# Side-chain replacements in a minibinder against Inhella catechol-2,3-dioxygenase

The surface this minibinder covered in the models was built from an alanine-rich helix, the end of a second helix, and neighbouring loops. It offered small nonpolar side chains, a tryptophan and a proline, along with polar amides and accessible backbone. It belongs to catechol-2,3-dioxygenase from Inhella, and the sequence used may be a single domain of that enzyme.

Target: MTALPRFQAIDHLHVHVQNRAAATAWYAQALGLQIVQELAHWAEAPGGPLTLSDPAGVLHLALFERPGAGRLSTVALRVDAAGFSAWRRHLGALLGRMPKLSDHGESLSFYFNDPDGNSFEITCFEPAARAELD

Starting binder, 71 residues: MSERERLIEALREEFRRARARGEIEDPAVQMEFIRKAQALRRRLGGENMWPALADGKLYLIFRNTPVYVLD

All structures and binding effects described here were computed, and none was measured. Each mutant was built on and compared with the best design up to that point, called the reference.

## R41N+A54F

R41, on the binder's second helix, hydrogen-bonded to the backbone of target L95, while A54, on its first strand, rested against target A25. Predicted binding went up with this pair, and the mutant became the reference.

N41 made no lasting contact, but F54 reached target A28 as well as A25. An aromatic ring plausibly covers these small side chains well, although the gain cannot be assigned to either replacement alone.

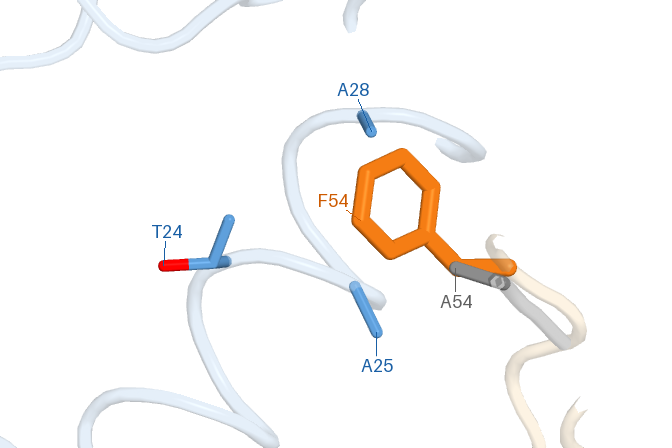
A54F beside target T24, A25 and A28, with the old side chain gray, the new one orange and target residues blue. Only one of the repeated predictions is pictured each time, with dashes for its possible hydrogen bonds; the discussion ignores those that don't recur across predictions.

## L53F

L53, on the binder's first strand, hydrogen-bonded through its backbone to target Q29. The L53F mutant was a stronger predicted binder than the reference and replaced it.

The backbone bond remained. Elsewhere, binder I61 gained packing against target W26, and binder N64 a hydrogen bond to target Q18. The ring may have helped indirectly by settling the sheet.

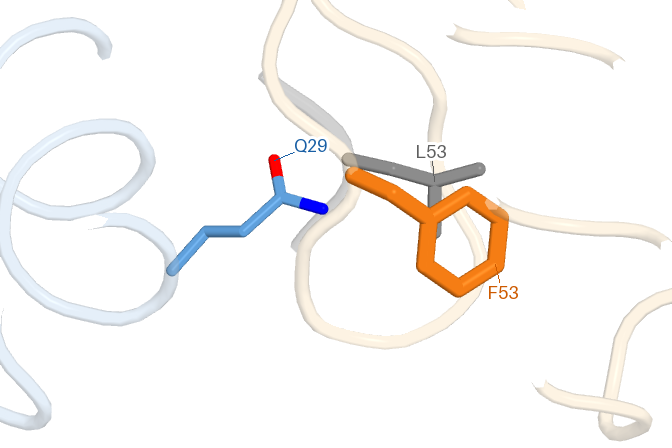
L53F with target Q29.

## F54M+R63A

Binder F54 covered target A25 and A28, and loop residue R63 only grazed target P115 and D116. Introducing both replacements weakened modelled binding, so the reference stayed.

M54 lay against target T24 and A25, leaving A28, and A63 brushed target Q18. Binder I34 also lost its packing on target L94, as did I61 on W26. Losing that nonpolar contact probably hurt, but this mutant could not separate the replacements.

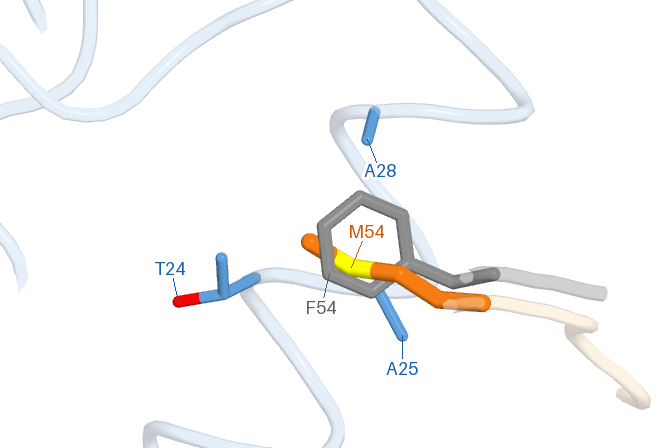
F54M with target T24, A25 and A28.

## I34L+F54L

I34, on the binder's second helix, sat against target L94, and F54 spanned target A25 and A28. A large amount of predicted affinity was lost, and neither replacement was kept.

L34 met target Q29 instead, and L54 shifted to T24 and A25. Binder T65 gained a backbone hydrogen bond to target Q18, but binder N64 lost its bond there and M31 left target A93. Poorer coverage of the target's second helix may have contributed, though either leucine could have been responsible.

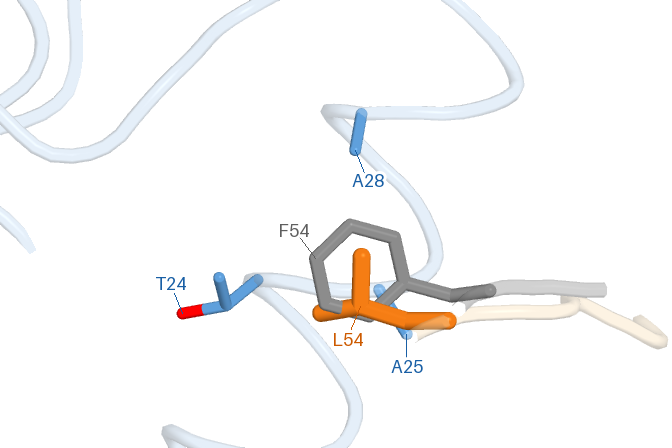
F54L with target T24, A25 and A28.

## F53W

Binder F53 made the backbone hydrogen bond to target Q29. With F53W, the modelled binder held the target far less firmly, and phenylalanine stayed.

W53 kept that bond, so the contacts do not explain the drop. The larger indole may have fitted poorly within the binder.

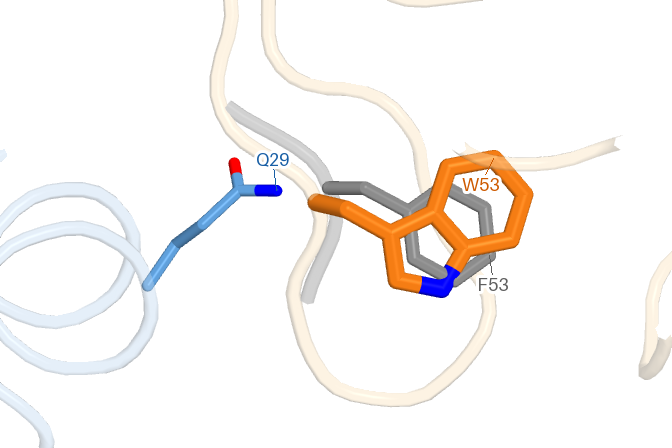
F53W with target Q29.

## W50E

W50, on the binder's first strand, lay against target P115. The calculation for W50E suggested much poorer binding, and it was discarded.

The complex had no reliable predicted arrangement. Aromatic rings stack well on proline, whereas glutamate offers little nonpolar surface and might be repelled by nearby target D114.

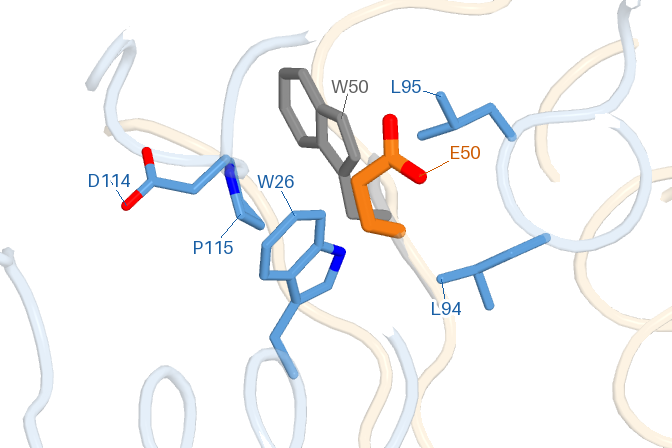
W50E with target W26, L94, L95, D114 and P115.

## Q38N

Q38, on the binder's second helix, hydrogen-bonded to the backbone of target A93 and L94 and touched G96. Predicted binding rose with Q38N, making this mutant the reference.

N38 retained the L94 bond and the G96 contact but gave up A93. The shorter amide may have met the helix end with less strain or less flexibility to lose.

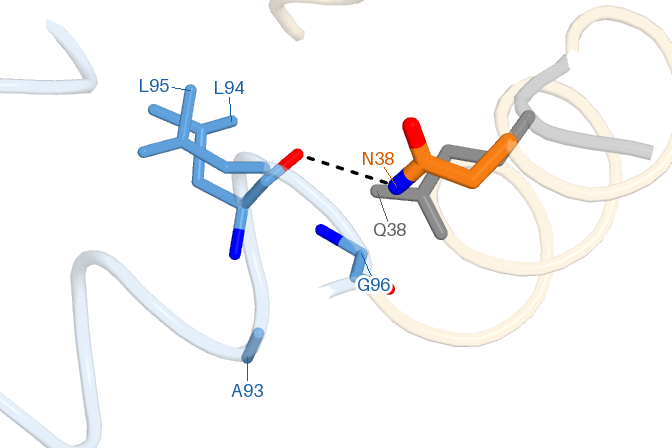
Q38N with target A93, L94, L95 and G96.

## F54M

Binder F54 still covered target A25 and A28. The F54M mutant, set against the reference, was a weaker predicted binder and was dropped.

Methionine again contacted T24 and A25. Binder A52 gained packing on target A25, while W50 lost it on target W26. With the replacement now isolated, the result supported a preference for the ring, perhaps because it reached A28, which neither methionine nor leucine did.

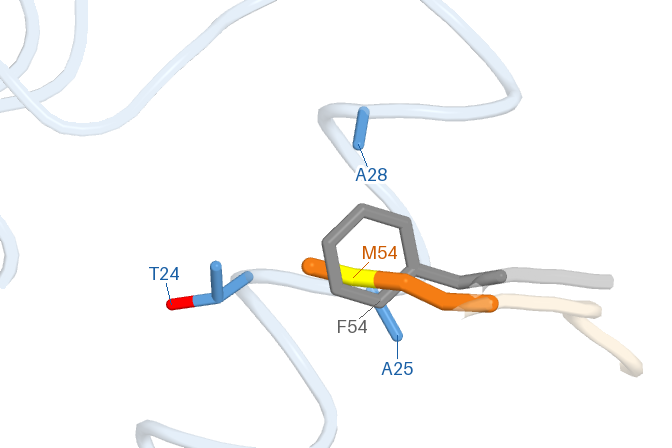
F54M with target T24, A25 and A28.

## A52E+V67F

Binder A52, on the first strand, faced target W26, and V67, on the third, rested on target N19 and A22. Introducing the pair sharply weakened computed binding, so the reference stood.

No dependable binding geometry emerged. Burying a charge against tryptophan or crowding the valine's site could each explain this.

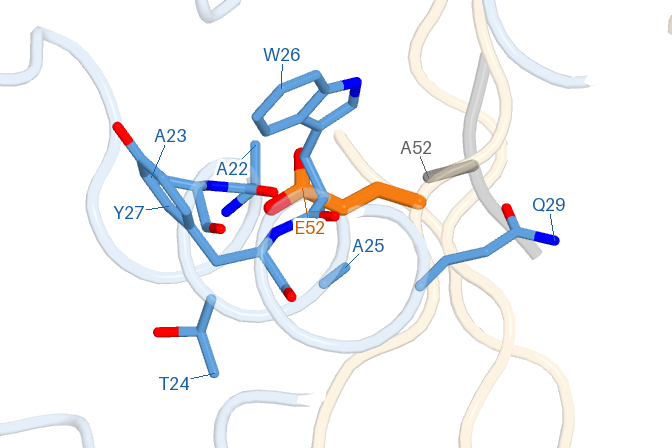
A52E laid onto the earlier design's pose, with target A22 through Y27 and Q29.

## A52N

This replacement changed only binder A52, the methyl group against target W26. Much of the predicted affinity was lost, and alanine was retained.

The binder could not be placed with confidence. Even a neutral amide seemed too large or too polar for this close contact.

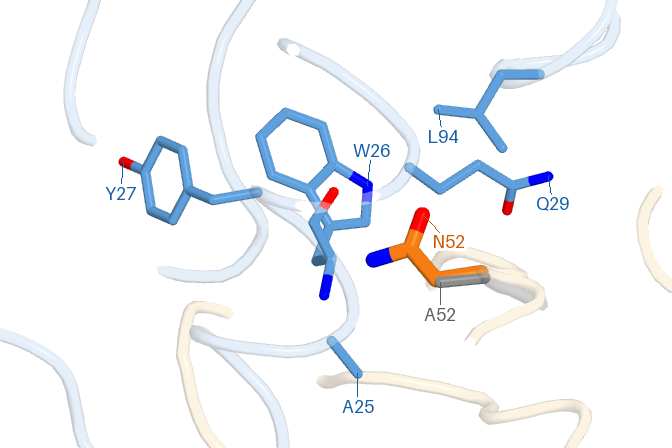
A52N laid onto the earlier design's pose, with target A25, W26, Y27, Q29 and L94.

## N64I

Binder loop residue N64 only lightly touched target Q18 in this reference. With N64I, the binder was predicted to hold the target much less firmly, and the mutant was set aside.

Its docking was uncertain, and losing so faint a contact hardly explains that. Asparagine can adopt turn conformations that branched isoleucine disfavors, so the loop itself may have suffered.

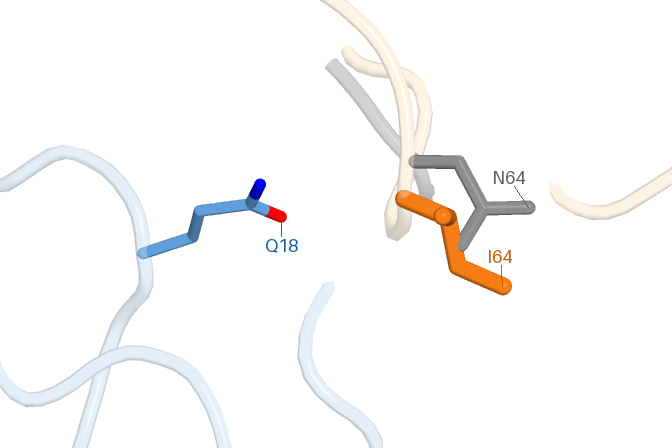
N64I with target Q18.

## F53Q

Binder F53 was still bonded through its backbone to target Q29. Modelling F53Q suggested far poorer binding, leaving the reference unchanged.

Q53 scarcely reached Q29, and the binder shifted. Its N41 and E47 formed hydrogen bonds to the backbone of target L95, with E47 also packing there. However, binder M31 left target A93, I34 lost L94, and N38 lost its bond to L94. A suitably sized hydrophobic residue at 53 may keep the strand and helix aligned.

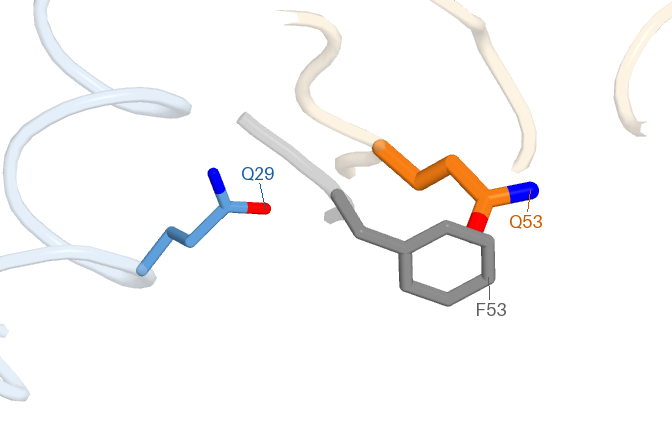
F53Q with target Q29.

## P51D

P51, on the binder's first strand, skimmed target W26, Q29 and L94. Predicted binding fell steeply with P51D, which was not kept.

The model gave no trustworthy placement. Aspartate would remove proline's backbone constraint and put a charge beside nonpolar residues, either of which could be costly.

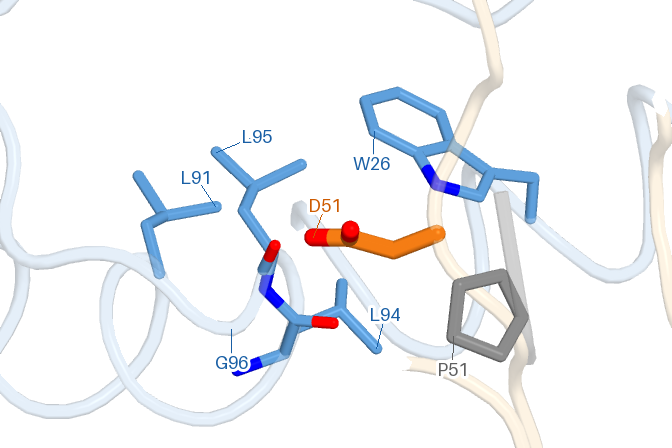
P51D laid onto the earlier design's pose, with target W26, L91, L94, L95 and G96.

## A52P

Binder A52 remained against target W26. The A52P mutant was a far weaker predicted binder than the reference and was discarded.

Its position on the target was unresolved. Proline adds bulk and removes a backbone NH, possibly distorting the strand. Together with the glutamate and asparagine mutants, this pointed to a tight site suited to alanine.

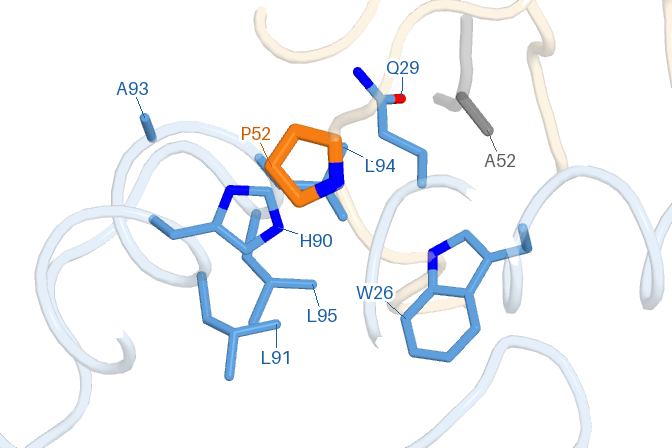
A52P laid onto the earlier design's pose, with target W26, Q29, H90, L91, A93, L94 and L95.

## I61V

I61, on the binder's second strand, nestled among target A22, W26 and P115. Introducing valine greatly weakened expected binding, so isoleucine stayed.

No convincing complex was predicted. Valine is only one carbon smaller, which suggests that isoleucine's reach mattered for filling this nonpolar hollow.

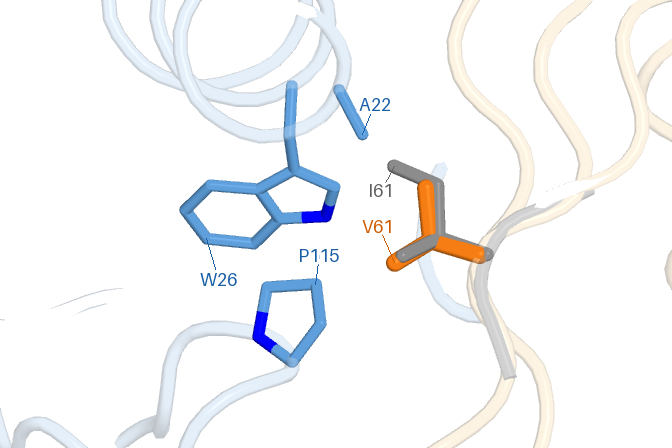
I61V with target A22, W26 and P115.

## T65G

T65, on the binder's third strand, had no persistent contact with the target. Predicted affinity was gained with T65G, and the mutant became the reference.

G65 made no lasting contact either, so the contacts offer no explanation. Glycine may have eased the turn after N64.

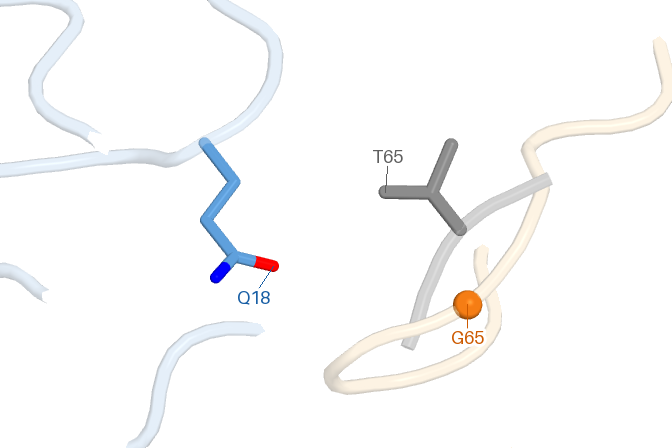
T65G with target Q18.

## The resulting design

The best design carried Q38N+R41N+L53F+A54F+T65G. Its predicted binding was far better than that of the starting binder, and its interface was modelled with confidence.

Final binder: MSERERLIEALREEFRRARARGEIEDPAVQMEFIRKANALNRRLGGENMWPAFFDGKLYLIFRNGPVYVLD

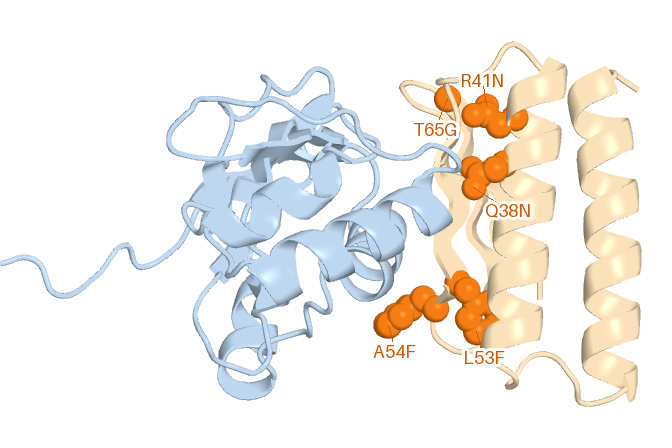
The whole final complex, with the target pale blue, the binder pale orange and side chains that differ from the start as orange spheres.

## What this target wants from a binder

The predictions favored a closely fitted nonpolar centre around target W26 and P115. On the binder, that meant a large aromatic at W50, a small side chain at A52, the full length of I61, and proline at 51. F54 covered target A25 and A28, while Y59, never varied, lay over A22 and A25. At binder position 53, whose backbone bonded to target Q29, phenylalanine outperformed leucine, tryptophan and glutamine.

At one edge, binder M31 and I34 gave nonpolar cover to target A93 and L94, and the short amide of N38 bonded to the L94 backbone. At the other, binder V67 rested on target N19 and A22, and N64 bonded to Q18, with glycine favored beside it at 65. Binder R63 ended up near the like charge of target R71, a possible liability never tested alone.

The models argued against acidic residues at binder positions 50 and 51, larger side chains at 52, methionine at 54, valine at 61 and isoleucine at 64. They also gave no reason to trade the established packing for new hydrogen bonds.